Target sequence, an acyl-CoA thioesterase from Betaproteobacteria: MSTPKLKHIYELMITFGDCDPAGIVFYPNFYRFIDRTFHDWLRVWGSHDALASRVDGLALGLIDSGAQFHHVVRDGDKLRIELYTTDWRNKTFKLEYRAFIEETLCLTAFEVRGLFQLFNGQVKAAEISALKKLIDP

Starting binder, a 116-residue nanobody numbered sequentially along its chain: EVKLVESGGGLVQPGGSLRLSCAASGSNPFLVLMGWYRQTPGKQRDLVADIFSYGRTNYGDSVKGRFTISRDNTKNTVYLQMNSLKPEDTAVYYCYGRDSSGRKYWGQGTQVTVSS

Predicted complex (target, then binder):
Amino acid sequence: MSTPKLKHIYELMITFGDCDPAGIVFYPNFYRFIDRTFHDWLRVWGSHDALASRVDGLALGLIDSGAQFHHVVRDGDKLRIELYTTDWRNKTFKLEYRAFIEETLCLTAFEVRGLFQLFNGQVKAAEISALKKLIDP
Amino acid sequence: EVKLVESGGGLVQPGGSLRLSCAASGSNPFLVLMGWYRQTPGKQRDLVADIFSYGRTNYGDSVKGRFTISRDNTKNTVYLQMNSLKPEDTAVYYCYGRDSSGRKYWGQGTQVTVSS
């Protein structure tokens, strides 16, 4: 296992529409927030698709994801999401997310992603060393 | 460990300009994020601007269009060009950084005073 490396920080204001009737963030919206964080980071290379194309890929596809919820988040909270990369393997890598209100940890989450390429007409997972050199130099 | 040293603060008249610098030093001085916060007495530190090593920038609303952040990765130094300064920009400006492990570093602060 490698030590996670901080790659990006994304902040957003939680609004009424992000919340359920109990007045706290409806949990699936956290997956939207971490996805926004990932794609906001990828704007460095233009977009997800632009980055994927630079390494002959169709997509940096999602293989696995999960979250743990540590503290409620409410309308008006300013959420800071930190994105880390870790566990670089031959065909996959892991993203870890930590979301805070000020210094209070509210959520931890992960994604496992691979690089998917077209090979002989079929979409297959590819080795990711070229991707790693670009986004984890 | 990383040490941040600010320079370039001082007294300036309204409408004037200043340029702040902050150099990171130490055994592993590379910071994935560098930037500036400012603080007036009795208030919390507010983000002024930050910049990632890959160039993405972020600015506080009150300074957009007037301040420009930049960095030199070979010198591990971040710069803040402050133009069209207003009295409300008066504060202690703290250099700030995050390393690849997510550790936070703060400078000692430099005073900027905008006054006639």
């Amino acid at each position: 296992m490698s030590t996670p490396k901080l790659k990006h920080i994304y902040e957003l204001m939680i609004t009424f529409g992000d919340c359920d009737p109990a007045g706290i963030v409806f949990y699936p919206n956290f997956y939207r927030f971490i996805d926004r964080t990932f794609h906001d980071w990828l704007r460095v290379w233009g977009s997800h698709d632009a980055l994927a194309s630079r390494v002959d890929g169709l997509a940096l596809g999602l293989i696995d994801s999960g979250a743990q919820f540590h503290h409620v988040v409410r309308d008006g909270d300013k959420l800071r999401i930190e994105l880390y990369t870790t566990d670089w393997r031959n065909k996959t890598f892991k993203l870890e997310y930590r979301a805070f209100i000020e210094e209070t940890l509210c959520l931890t989450a992960f994604e496992v992603r691979g690089l998917f390429q077209l090979f002989n007409g079929q979409v297959k997972a590819a080795e990711i060393s070229a991707l790693k050199k670009l986004i984890d130099p | 460990e990383v040490k941040l040293v600010e320079s370039g603060g001082g007294l300036v008249q309204p409408g004037g300009s200043l340029r702040l610098s902050c150099a990171a030093s130490g055994s592993n001085p590379f910071l994935v994020l560098m930037g500036w916060y400012r603080q007036t007495p009795g208030k919390q530190r507010d983000l002024v601007a930050d910049i990632f090593s890959y160039g993405r920038t972020n600015y506080g609303d009150s300074v957009k269009g007037r301040f420009t952040i930049s960095r030199d990765n070979t010198k591990n130094t971040v710069y803040l060009q402050m133009n069209s300064l207003k009295p409300e920009d008066t504060a202690v400006y703290y250099c700030y950084g995050r390393d690849s492990s997510g550790r936070k570093y703060w400078g000692q602060g430099t005073q900027v005073t905008v006054s006639s």

The site centres on the target's Lys5–Ile9 strand, flanked by the charged residues Arg80, Glu82 and Glu103 and by a helix bearing Asp40, Trp41 and Val44. The binder's CDR1 and CDR3 meet Leu6, while CDR2 covers His8, Ile9 and the helix. No experimental data stand behind these structures or binding outcomes; all are predictions.

## Step 1: Val32Phe

With the starting design as reference, predicted affinity decreases sharply following Val32Phe. Val32 in CDR1 rests against the target's Leu6, whereas the variant cannot be placed reliably. An aromatic ring may be too bulky here.

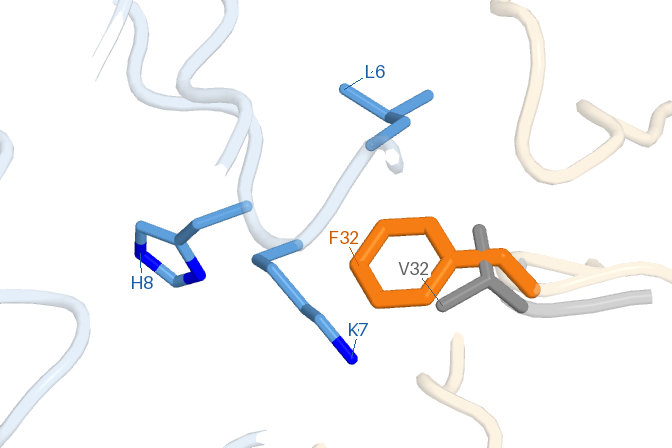
Val32Phe beside the target's Leu6, Lys7 and His8, with the old side chain gray, the new one orange and target residues blue. Dashes in these pictures mark polar contacts in a single prediction; the description keeps to bonds found in a majority of the models.

## Step 2: Ser100Glu

With Ser100Glu, the binder is predicted to grip the target better, and this variant becomes the current lead. The CDR3 residue keeps its backbone hydrogen bond to the target's Leu6 but loses its packing against Lys5. No salt bridge appears, though a negative charge plausibly suits the neighbouring Lys5 and Lys7.

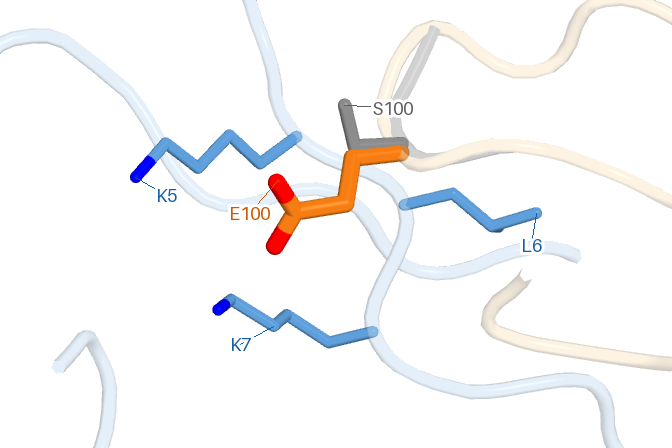
Ser100Glu beside the target's Lys5, Leu6 and Lys7.

## Step 3: Phe52Tyr, Glu100Pro and Ser101Asp

Swapping in Phe52Tyr, Glu100Pro and Ser101Asp is expected to leave a much weaker binder. No dependable complex emerges. In the lead, Phe52 lies on the target's His8 and Ile9, Glu100 pairs with the Leu6 backbone, and Ser101 grazes Pro4 and Tyr84. Proline lacks an amide hydrogen and could disrupt that pairing, but no substitution is isolated.

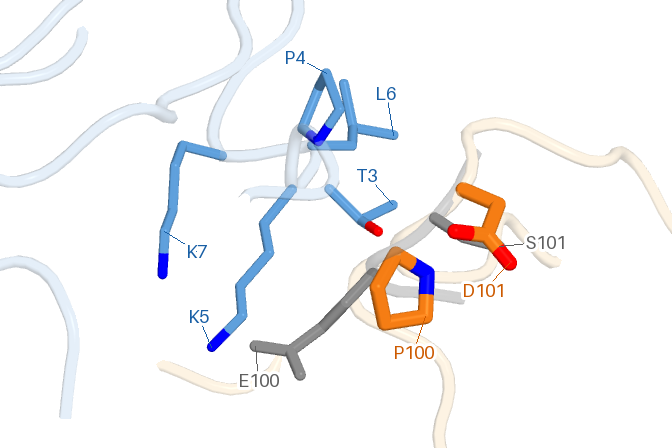
Glu100Pro and Ser101Asp beside target residues Thr3 through Lys7.

## Step 4: Glu100Lys

The Glu100Lys variant binds less tightly than the current lead in the model. The backbone bond to the target's Leu6 survives, but a positive charge now sits near its Lys5, suggesting repulsion.

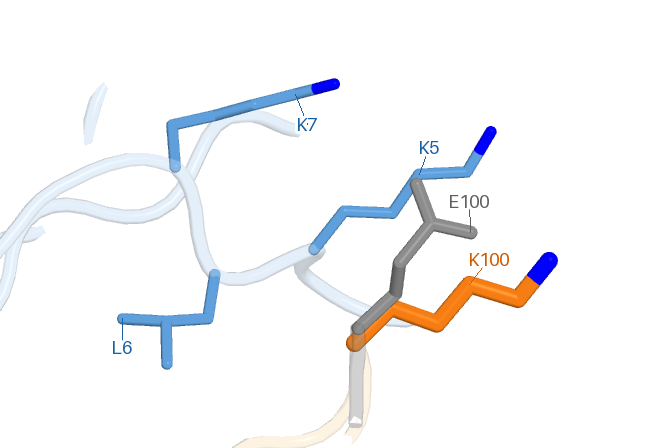
Glu100Lys beside the target's Lys5, Leu6 and Lys7.

## Step 5: Asp99Pro

When Asp99Pro is introduced, predicted binding declines. Either residue only brushes the target's Leu6. The binder's Glu100 gains a salt bridge to Lys7 but also approaches the like-charged Asp136. These contacts give no clear explanation; proline may constrain CDR3 unfavorably.

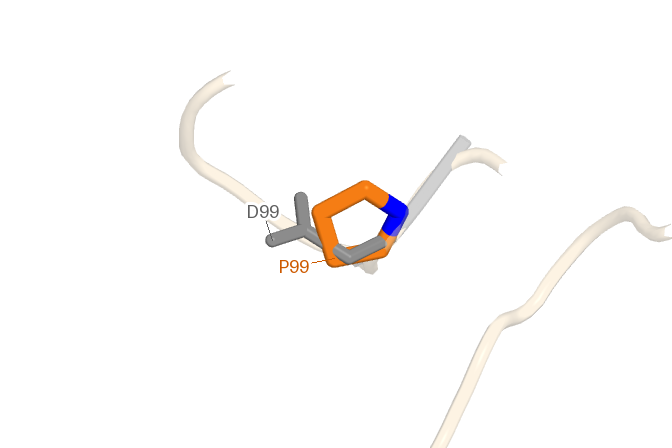
Asp99Pro, with no target residue close enough to be drawn.

## Step 6: Val32Leu, Asp99Glu and Glu100Asp

After Val32Leu, Asp99Glu and Glu100Asp, the binder is predicted to hold the target far more loosely than the lead does. All three positions adjoin the target's Leu6, and the variant's placement becomes uncertain. Each substitution preserves chemical character while altering length, so fit may matter here, though their effects cannot be separated.

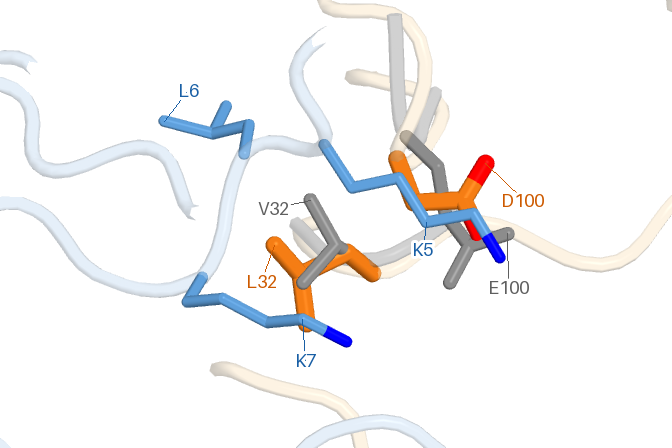
Glu100Asp and Val32Leu beside the target's Lys5, Leu6 and Lys7.

## Step 7: Arg98Lys

Computed affinity falls steeply following Arg98Lys. The binder's Arg98 packs against the target's Leu6 and forms a salt bridge with Glu82, while lysine yields no reliable pose. Positive charge alone appears insufficient, perhaps because lysine lacks arginine's flat, branched hydrogen-bonding group.

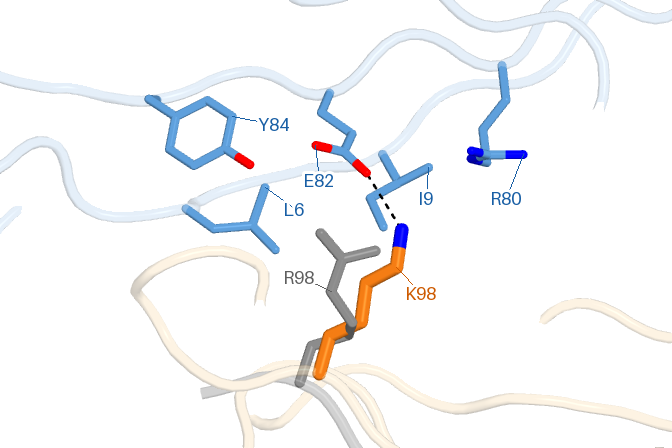
Arg98Lys among the target's Leu6, Ile9, Arg80, Glu82 and Tyr84.

## Step 8: Glu100Leu

With Glu100Leu, the modelled binder grips the target less well. Leucine keeps the backbone bond to the target's Leu6 and adds packing against Lys5. That nonpolar contact apparently does not compensate for the lost negative charge.

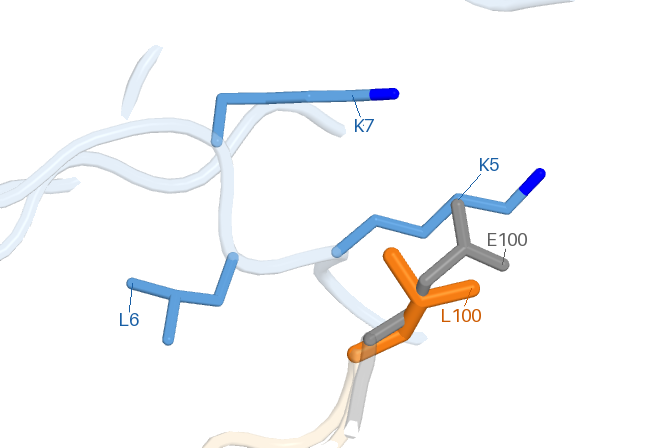
Glu100Leu beside the target's Lys5, Leu6 and Lys7.

## Step 9: Arg98Gln

Swapping in Arg98Gln is predicted to give a stronger binder, which becomes the current lead. Glutamine retains the packing on the target's Leu6 and replaces the Glu82 salt bridge with hydrogen bonds to both Arg80 and Glu82. The binder's Tyr96 also gains a hydrogen bond to Arg80. A neutral amide both donates and accepts hydrogen bonds, which probably suits this oppositely charged pair better than arginine or lysine does.

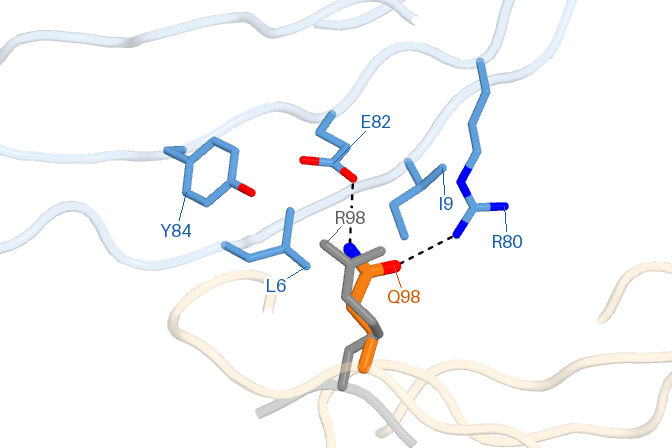
Arg98Gln among the target's Leu6, Ile9, Arg80, Glu82 and Tyr84.

## Step 10: Asp99Leu

The Asp99Leu variant is expected to bind less tightly than the current lead. Position 99 still makes only glancing contact with the target's Leu6. Elsewhere, the binder's Tyr54 trades its hydrogen bond with His8 for one to the Lys7 backbone, Phe52 gains packing on Lys7, and Gln44 meets Glu102. These shifts do not readily explain the decline.

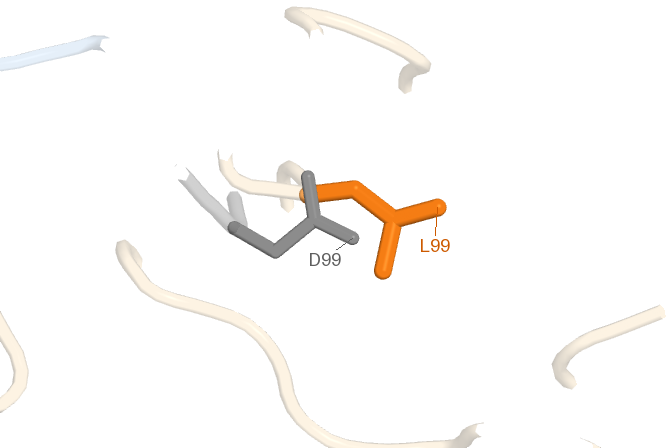
Asp99Leu, with no target residue near enough to be drawn.

## Step 11: Glu100Lys

When Glu100Lys is introduced again, now alongside Gln98, predicted binding declines sharply. Glu100 pairs with the target's Leu6 backbone, but the lysine variant has no trustworthy pose. The direction matches step 4, consistent with repulsion by Lys5.

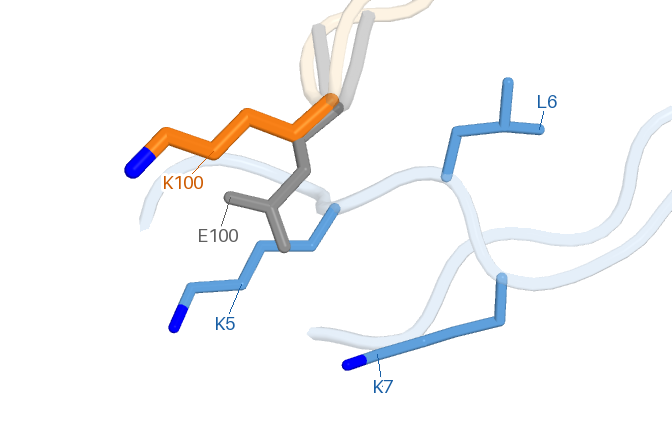
Glu100Lys next to the target's Lys5, Leu6 and Lys7.

## Step 12: Val32Lys, Phe52Leu and Arg56Gly

After Val32Lys, Phe52Leu and Arg56Gly, the modelled hold on the target is far looser. The variant cannot be positioned with confidence. It puts a charge near the target's Leu6 and Lys7, removes the ring covering His8 and Ile9, and deletes the side chain that forms a salt bridge with Asp40. Any of these could contribute.

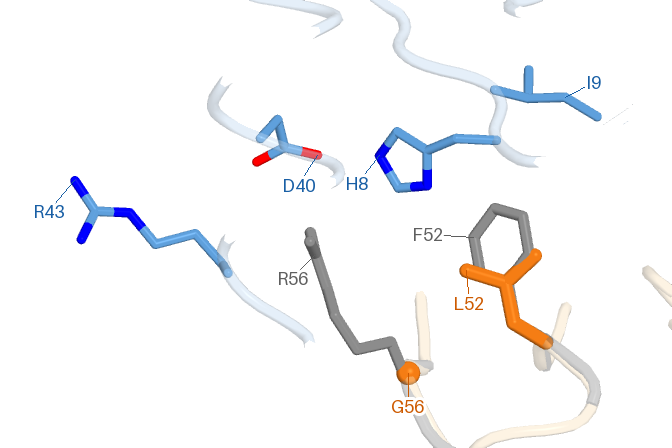
Arg56Gly and Phe52Leu, laid onto the earlier design's pose, with the target's His8, Ile9, Asp40 and Arg43.

## Step 13: Asn58Arg

Predicted affinity is roughly maintained following Asn58Arg, and the lead is unchanged. Asn58 in CDR2 has no persistent target contact. Arginine comes near the target's like-charged Arg80 without finding a favorable partner.

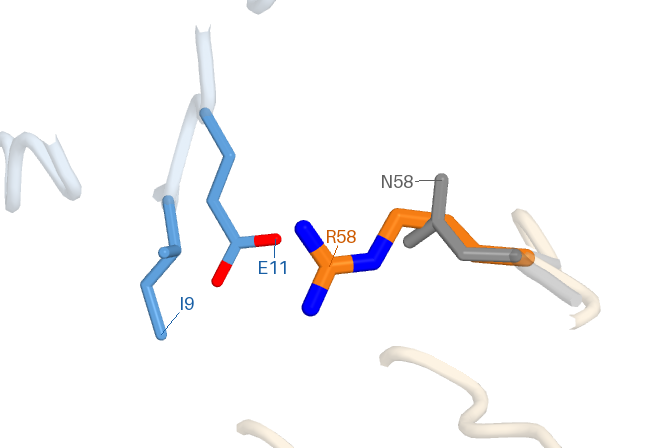
Asn58Arg near the target's Ile9 and Glu11.

## Step 14: Tyr54Asp, Asn58Arg and Asp99His

With Tyr54Asp, Asn58Arg and Asp99His, the binder is predicted to grip the target better, and all three carry forward into the current lead. Arg58, though still near the target's Arg80, now packs on Ile9 and forms a salt bridge with Glu11. Asp54 gives up tyrosine's contacts with His8 and Val44, and His99 only skims Leu6.

The binder's Arg56 leaves Asp40 for the Lys7 backbone, Phe52 adds packing on Lys7, Gln44 meets Glu102, and Lys104 loses its salt bridge to Glu103. Because Asn58Arg alone makes little difference, the gain seems to require at least one companion substitution, possibly through repositioning of CDR2.

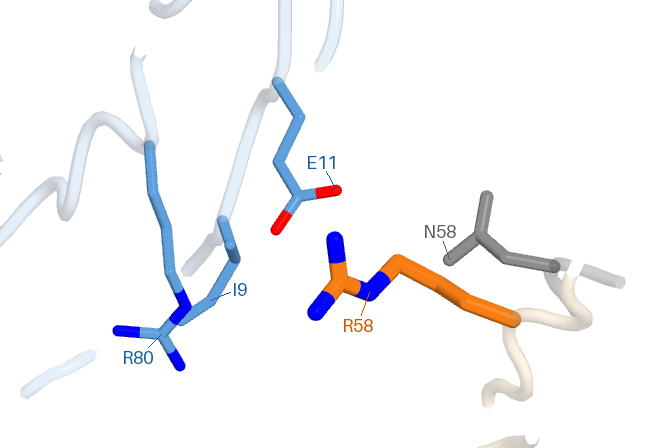
Asn58Arg with the target's Ile9, Glu11 and Arg80.

## Step 15: Phe52Leu, Arg56Ser and Gln98Tyr

Swapping in Phe52Leu, Arg56Ser and Gln98Tyr is expected to leave a far weaker binder. No credible complex results. In the lead, Phe52 covers the target's Lys7 through Ile9, Arg56 engages Lys7, His8 and Val44, and Gln98 bridges Arg80 and Glu82. Shrinking the first two and enlarging the third probably disturbs these anchors, in unknown proportions.

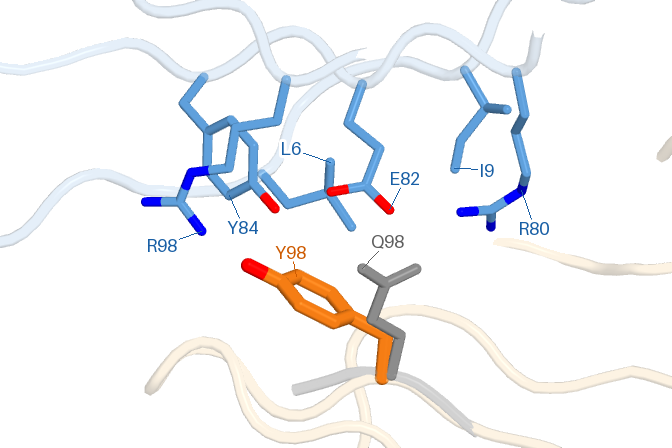
Gln98Tyr, laid onto the earlier design's pose, with the target's Leu6, Ile9, Arg80, Glu82, Tyr84 and Arg98.

## Step 16: Glu100Val

The Glu100Val variant is computed to bind less tightly than the current lead. Both residues here pack on the target's Lys5 and pair with the Leu6 backbone. The binder's Asp46 gains a salt bridge to Lys78 and Tyr96 packs on Arg80, yet neither offsets the loss, which again points to glutamate's charge.

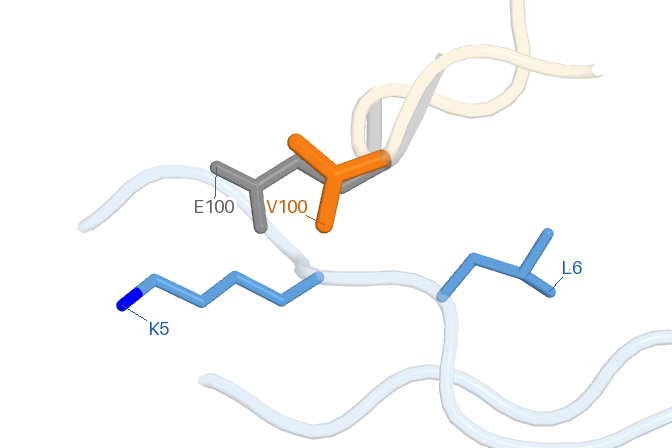
Glu100Val beside the target's Lys5 and Leu6.

## Final design and target preferences

The best design comes from step 14 and carries Tyr54Asp, Asn58Arg, Arg98Gln, Asp99His and Ser100Glu. It has a confidently modelled interface and is predicted to bind far better than the starting nanobody.

Final sequence: EVKLVESGGGLVQPGGSLRLSCAASGSNPFLVLMGWYRQTPGKQRDLVADIFSDGRTRYGDSVKGRFTISRDNTKNTVYLQMNSLKPEDTAVYYCYGQHESGRKYWGQGTQVTVSS

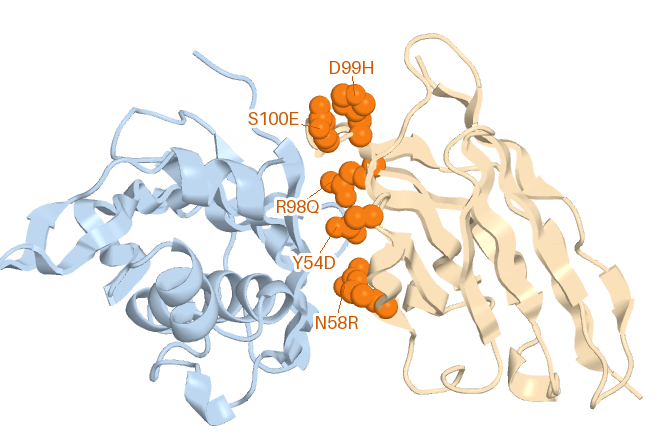
The final complex, with the target pale blue, the binder pale orange and side chains that differ from the start as orange spheres.

The predictions favor a binder that follows the target's Lys5–Ile9 strand and complements the surrounding charges. Binder position 100 pairs with the Leu6 backbone and does best with glutamate, probably because of the nearby lysines. Position 98 favors glutamine, which bonds to both Arg80 and Glu82. Compact Val32 and aromatic Phe52 supply packing along the strand, although Phe52 is never varied alone. Arg56 engages Lys7, His8 and Val44, while Arg58 reaches Ile9 and Glu11 in the design that also carries Asp54 and His99. At the periphery, the binder's Gln44, Tyr96, Lys104 and Trp106 make polar contacts with Glu102, Arg80, Glu82 and Glu103, respectively.

The predictions disfavor phenylalanine at binder position 32, lysine at 98, proline or leucine at 99, and lysine, leucine or valine at 100. Added contacts do not by themselves improve modelled binding, and even chemically conservative substitutions near the target's Leu6 can be costly.